The target, a halobacterial output domain-containing protein from Halolamina (possibly one domain of it): MDRDNQGVAERVVGAVATVSGVDPLVLPPLYDAIDPDALDALVEGMTDGEVVFTYAECEITVTAAGVIDVEGSGPATRSAETVPTSN

The starting design, a 90-residue minibinder: SKPIIDVAKMPASSGIRIRPDNGSDGDDREEFVVEANGKKYDVEIYKQSDGDFLALIYDLEEGDLSFLIVPNPDSFDEVKEYVKEFLEEQ

The predicted pose of the binder on its target:
């Protein structure tokens, strides 16, 4: 039962999938950008500050409190506008 | 509780930036070079607001980043000693 064991790394993948509008399974592996276990351990041990890195063509900021910010549109939307007006 | 040192390595990919300081003054940070076992490391030590210290260790030869969390040490000098001992035991 891992309902409360979602680490920061897993949440980063989910946040990027949401911003990019894609299934998380089609995103590149996170460990190509950053070691997921190291990221989890670092954020758990940090009291202040943040970690910044690039993943899936997004700029990722993770604060010591575990707040994730995703800047960019991801690989699925890099050639299209990010403000849909249809429907 | 007893001191816990957590060791992890990150890949040598470019663009990973760690900012342990939320804009507090520079007195909470020290930087120095350590030579151990024929290798050179660039080390940055940060005093965190809860009294724990974070040491960022850059392997200048292989381009890896490691870090240590040193809970509630007595001083920057104690953290420097831990980092040197850790690197010498590698």
């Amino acid at each position: 039962m891992d309902r409360d064991n979602q680490g920061v790394a897993e949440r980063v993948v989910g946040a990027v999938a949401t911003v990019s509008g894609v299934d998380p399974l089609v995103l590149p592996p996170l460990y190509d950008a950053i070691d997921p276990d190291a990221l989890d351990a670092l954020v758990e041990g940090m009291t202040d500050g943040e970690v910044v890195f690039t993943y899936a063509e997004c700029e990722i900021t993770v604060t010591a409190a575990g707040v994730i910010d995703v800047e960019g549109s991801g690989p699925a939307t890099r050639s299209a506008e990010t403000v849909p007006t249809s429907n | 509780s007893k001191p816990i040192i957590d060791v992890a390595k990150m890949p040598a990919s470019s663009g990973i930036r760690i900012r342990p300081d939320n804009g507090s003054d520079g007195d909470d940070r020290e930087e120095f070079v350590v030579e151990a076992n024929g290798k050179k490391y660039d080390v940055e030590i940060y005093k965190q607001s809860d009294g724990d210290f974070l040491a960022l260790i850059y392997d200048l030869e292989e381009g890896d980043l490691s870090f240590l969390i040193v809970p509630n040490p007595d001083s920057f000098d104690e953290v420097k000693e831990y980092v040197k001992e850790f690197l010498e035991e590698q």

The site on the target combined a largely hydrophobic patch, including I34, A38 and L42, a loop from M46 to G49, and a strand from E50 to F53. At the start, the binder's M10 and F67 lay against the patch, its I18 nestled among the target's L42, M46 and V51, and its R17 and R19 paired with the strand through backbone hydrogen bonds. Every structure and outcome here came from prediction, not from laboratory measurement.

Each round changed the parent, meaning the best design up to that point.

## Round 1: position 20

With P20→M, predicted binding was essentially unchanged. The loop proline had only grazed the target. Methionine rested against the target's D48, but the binder's I18 lost touch with the target's L42 and M46, perhaps cancelling any gain. The parent stayed.

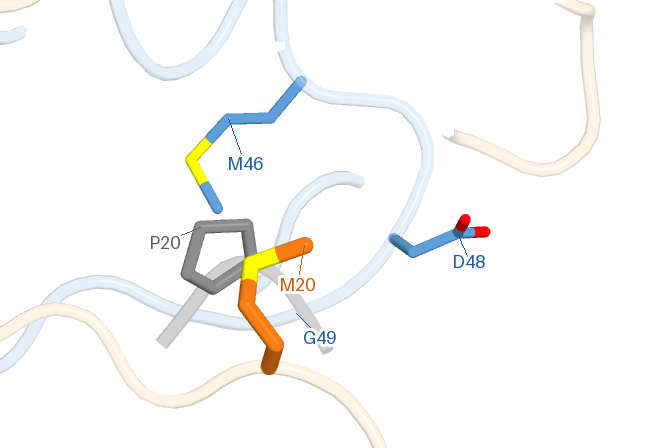
P20→M near the target's M46, D48 and G49, with the old side chain gray, the new one orange and target residues blue. These views use one predicted model apiece and draw its polar contacts as dashes; the discussion ignores those that don't recur across predictions.

## Round 2: position 16

I16→N made predicted binding weaker and was dropped. This loop residue gave up the target's I34 for contact with F53 and a hydrogen bond to the T54 backbone. A polar amide was probably a poor substitute for hydrophobic contact.

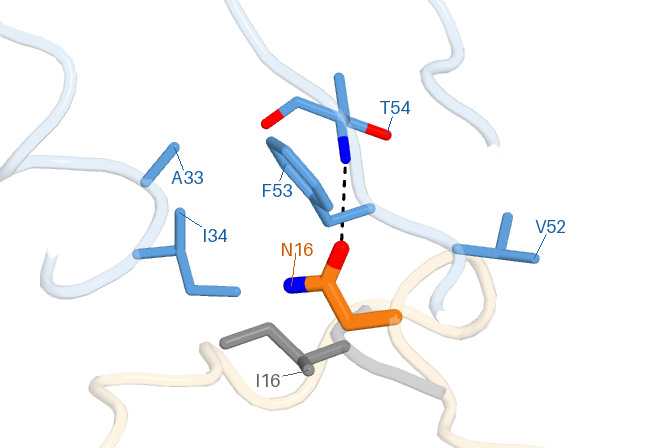
I16→N with the target's I34, F53 and T54.

## Round 3: position 10

M10→F was expected to give a stronger binder. From the first strand, phenylalanine kept methionine's contacts with the target's I34, A38 and L42 and also reached L39. The broad, nonpolar ring likely filled the patch more completely. This became the parent.

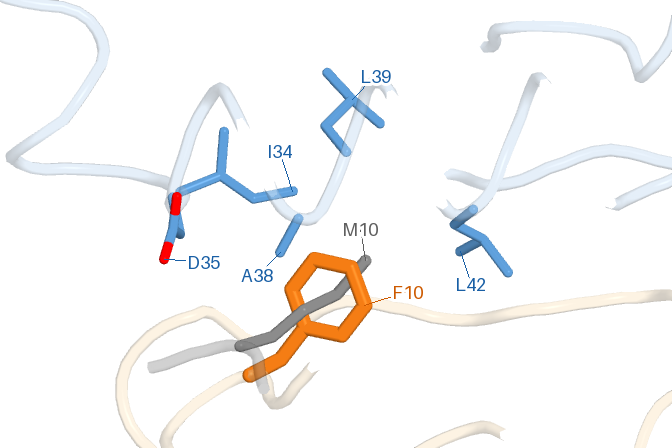
M10→F among the target's I34, A38, L39 and L42.

## Round 4: position 14

S14→L was inferior by the score. The loop serine had hardly met the target, whereas leucine engaged its V51 and F53. But the binder shifted: its R17 switched backbone partners from the target's V52 to E50 and lost a salt bridge to E59. That rearrangement may have outweighed the new contacts, and serine stayed.

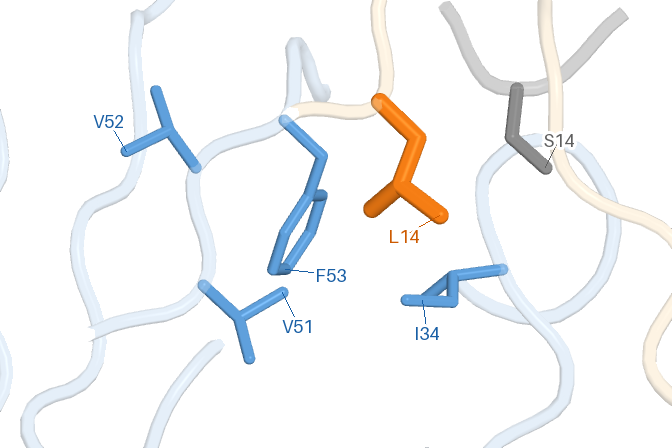
S14→L near the target's V51 and F53, with the old binder laid onto the new pose.

## Round 5: position 18

After I18→R, predicted binding was much weaker. Arginine, on the second strand, formed a salt bridge with the target's D48 and a hydrogen bond to its backbone, but abandoned L42, M46 and V51. The ion pair apparently could not repay the lost hydrophobic contact, so the parent stood.

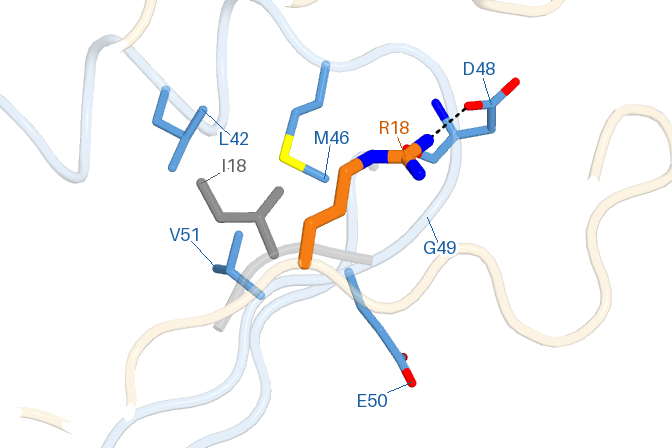
I18→R with the target's L42, M46, D48 and V51.

## Round 6: position 18

I18→L was far inferior by the score and was set aside. Leucine retained the target's L42 but missed M46 and V51. Since it differs from isoleucine only in branching, shape seemed to matter here beyond hydrophobicity.

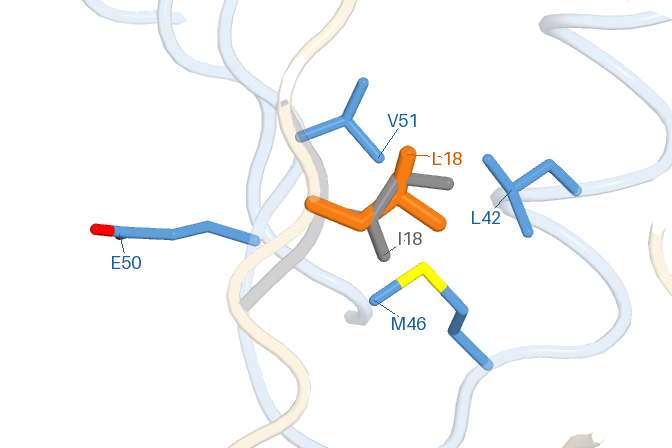
I18→L with the target's L42, M46 and V51.

## Round 7: position 48

The mutation Q48→H gave weaker predicted binding. From the fourth strand, glutamine had hydrogen-bonded to the backbone of the target's G45 and T47. Histidine still touched M46 and bonded to T47, but lost those backbone bonds, perhaps because its ring was less adaptable. Glutamine remained.

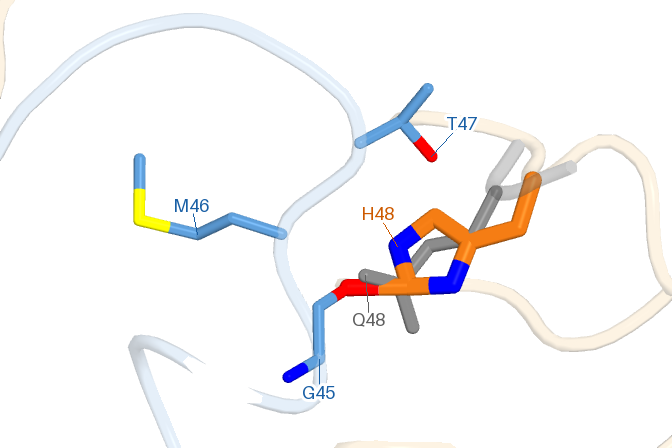
Q48→H beside the target's G45, M46 and T47, with the old binder laid onto the new pose.

## Round 8: position 54

L54→N came out about level by the score. In this parent, the fifth-strand leucine only brushed the target's L42 and M46, and asparagine made no lasting contact. Nearby contacts reshuffled, but the position itself seemed peripheral. The parent was kept.

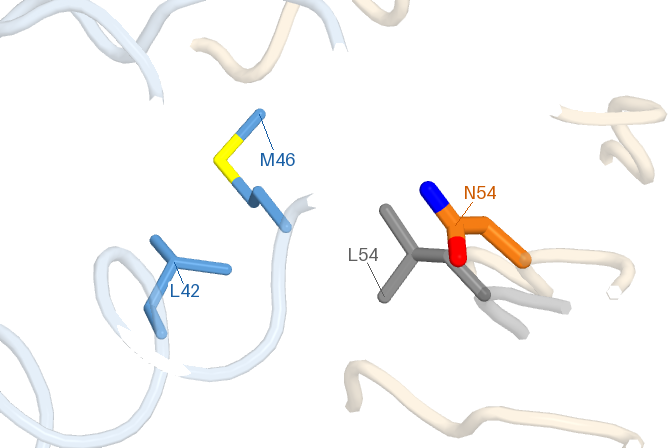
L54→N near the target's L42 and M46.

## Round 9: position 18

I18→K was expected to give a much weaker binder and was discarded. Lysine kept the target's M46 and V51 and formed a salt bridge and hydrogen bond with D48, while losing L42. As with arginine, the binder's F10 lost the target's L39. A charge beside this hydrophobic surface was probably costly.

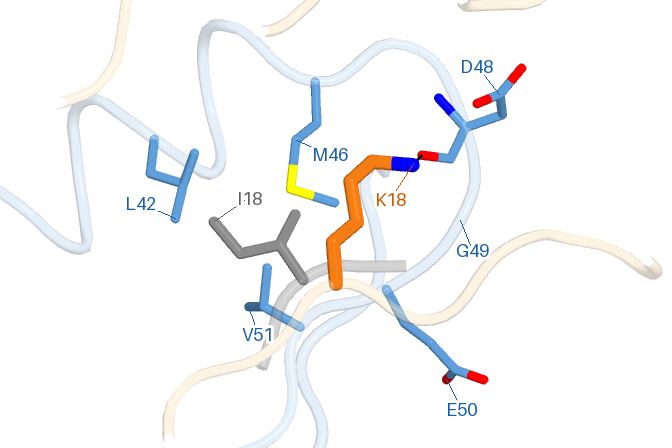
I18→K with the target's L42, M46, D48 and V51.

## Round 10: position 18

With I18→Y, predicted binding was stronger. Tyrosine let go of the target's L42 and V51, lay against M46 and G49, and hydrogen-bonded to the D48 backbone. The binder's V7 also gained the target's A41 and L42. Arginine and lysine had reached that backbone too, so the advantage may have come from doing it with an uncharged ring. Y18 was carried forward.

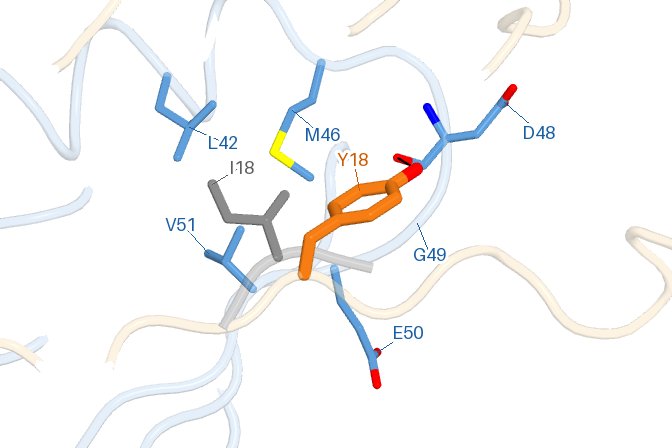
I18→Y with the target's M46, D48 and G49.

## Round 11: position 16

I16→F proved inferior by the score. Isoleucine by now touched the target's I34, V51 and F53, and phenylalanine added L42. However, the binder's V7 and A8 lost their contacts with the target's helix, suggesting that the ring crowded them away. Isoleucine stayed.

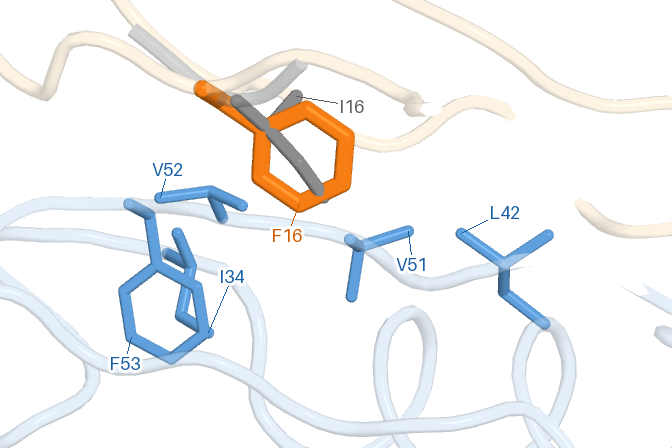
I16→F among the target's I34, L42, V51 and F53.

## Round 12: position 14

For S14→F, predicted binding was weaker, and the parent stood. Serine had skimmed the target's A33 and F53, and the ring merely skimmed D32 and A33, while the binder's V7 lost the target's A41 and L42. As with leucine, bulk here seemed to disturb contacts elsewhere.

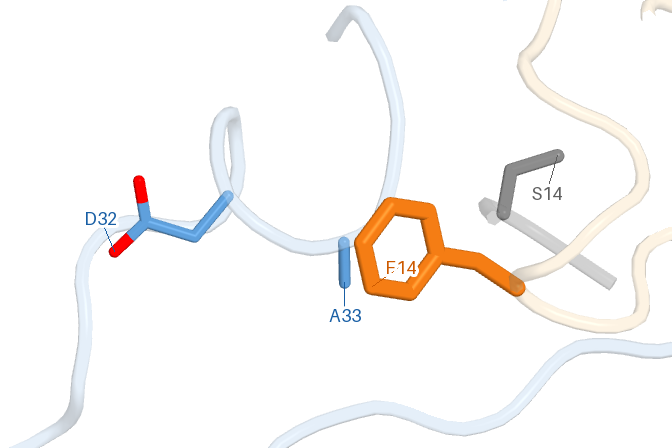
S14→F near the target's D32 and A33.

## Round 13: position 17

R17→D left predicted binding about the same. The salt bridge to the target's E59 vanished, as did the one between the binder's R19 and the target's E50, but the backbone bond to V52 survived. Strand pairing probably mattered more than these charges. The parent kept its arginine.

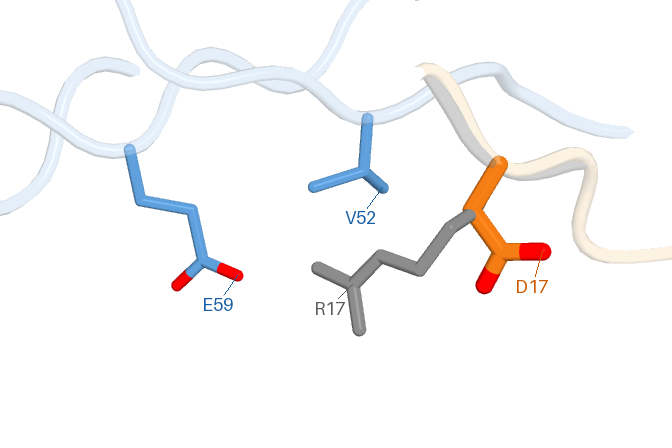
R17→D with the target's V52 and E59.

## Round 14: position 21

D21→N was roughly even by the score and was not adopted. The loop aspartate had sat against the target's like-charged D48 while hydrogen-bonding to the G49 backbone. Asparagine simply touched G49, so relief from repulsion may have been offset by the lost bond.

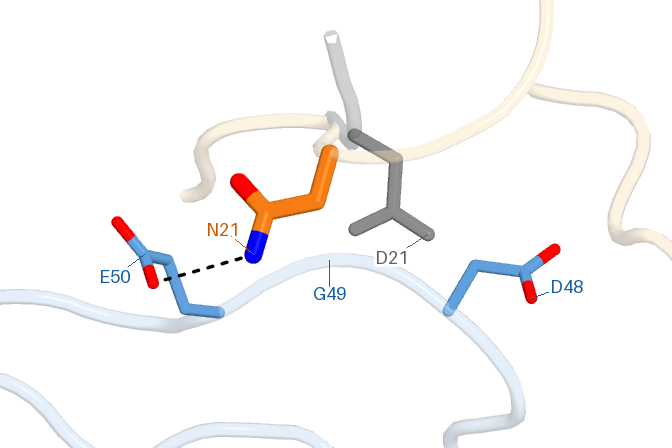
D21→N near the target's D48 and G49.

## Round 15: position 50

D50→A was superior by the score. The loop aspartate had hydrogen-bonded to the target's T47. Alanine kept contact and bonded through its own backbone instead, and the binder's S49 gained hydrogen bonds to the same threonine. A small, neutral residue plausibly let the loop settle better against this acidic target. This became the parent.

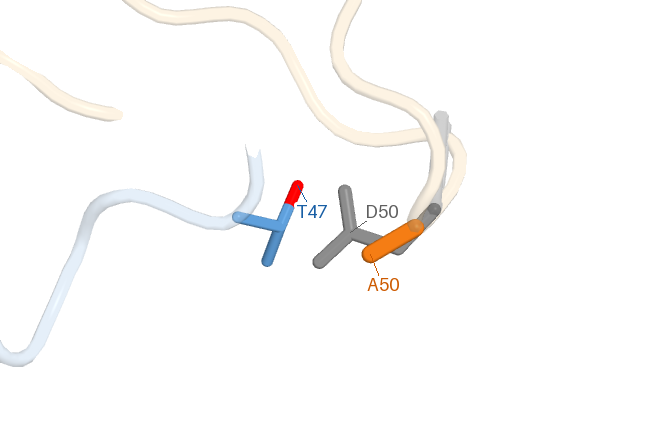
D50→A beside the target's T47.

## Round 16: position 10

F10→Y made predicted binding much weaker and was rejected. Of the target's I34, A38, L39 and L42, tyrosine held only I34. The added hydroxyl likely found neither room nor a polar partner in that patch.

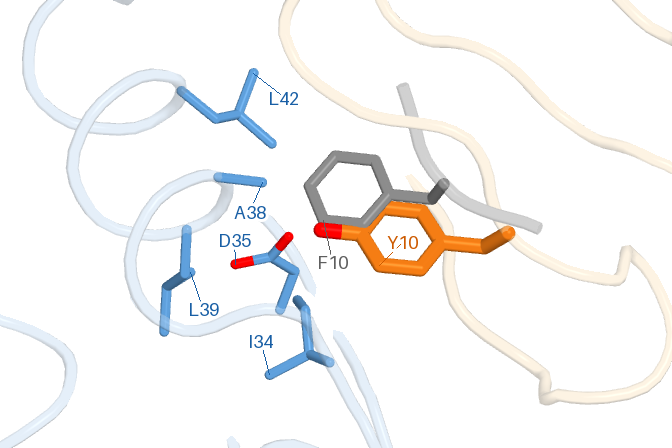
F10→Y among the target's I34, A38, L39 and L42.

## Round 17: position 18

With Y18→K, the design was expected to be a far weaker binder. Lysine touched the target's M46 and V51 but lost G49 and the bond to the D48 backbone. Again, a flexible, charged chain seemed ill suited here, and tyrosine stayed.

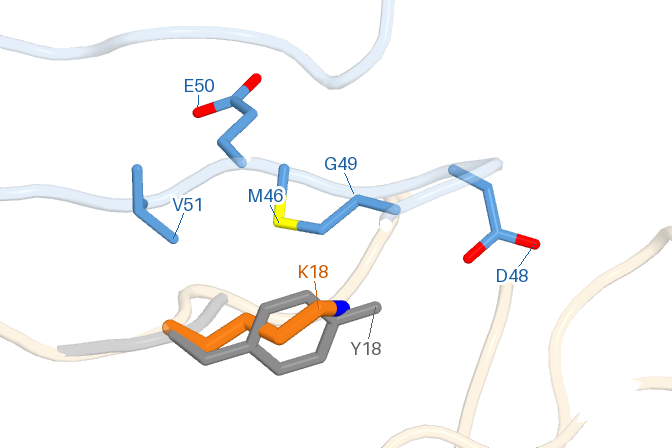
Y18→K with the target's M46, D48, G49 and V51.

## Round 18: position 67

F67→N was far inferior by the score and was dropped. On the sixth strand, both side chains touched the target's L42, and the few losses elsewhere did not clearly explain so large a fall. The ring may have shielded that leucine or supported the binder's own fold.

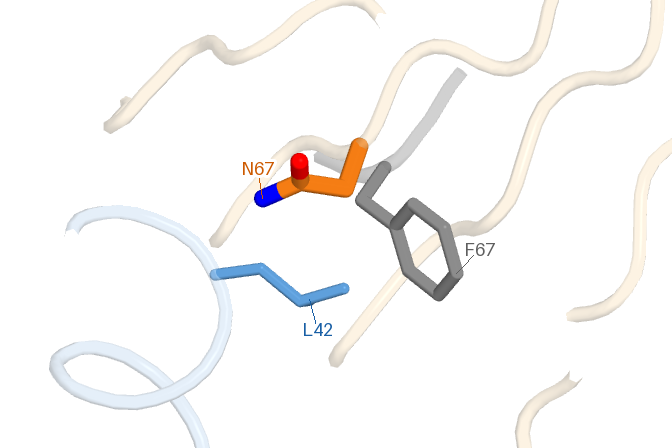
F67→N beside the target's L42.

## The final design

The best design came from round 15 and carried M10→F, I18→Y and D50→A. Its interface was modelled with confidence, and its predicted binding was much stronger than at the start.

Its sequence: SKPIIDVAKFPASSGIRYRPDNGSDGDDREEFVVEANGKKYDVEIYKQSAGDFLALIYDLEEGDLSFLIVPNPDSFDEVKEYVKEFLEEQ

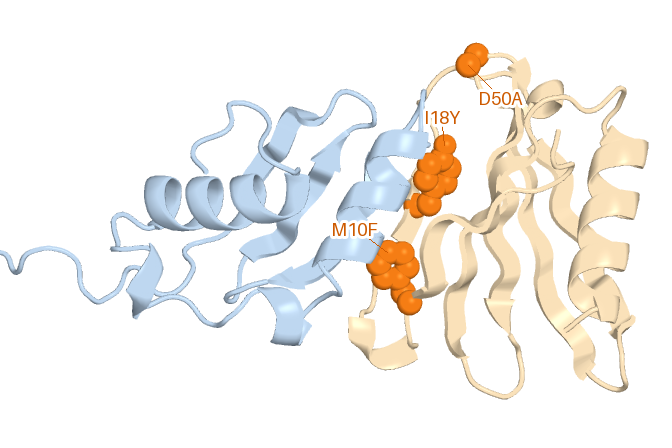
The final complex, with the target pale blue, the binder pale orange and side chains that differ from the start as orange spheres.

## What the target wants

The predictions favored hydrophobic cover for the target's patch: phenylalanine at binder position 10 against I34, A38, L39 and L42, phenylalanine at 67 against L42, and isoleucine at 16 against I34, V51 and F53. Along the target's M46 to G49 loop, they favored neutral hydrogen-bonding partners, with tyrosine at binder position 18, glutamine at 48, and a small alanine at 50 beside S49. Binder positions 17 and 19 paired with the target's strand, where the salt bridges appeared dispensable, and the substitutions tried at 20, 21 and 54 made little difference.

The choices to avoid, by these predictions, were a positive charge or leucine at binder position 18, a hydroxyl on the ring at 10, asparagine at 16 or 67, histidine at 48, and extra bulk at 14 or 16.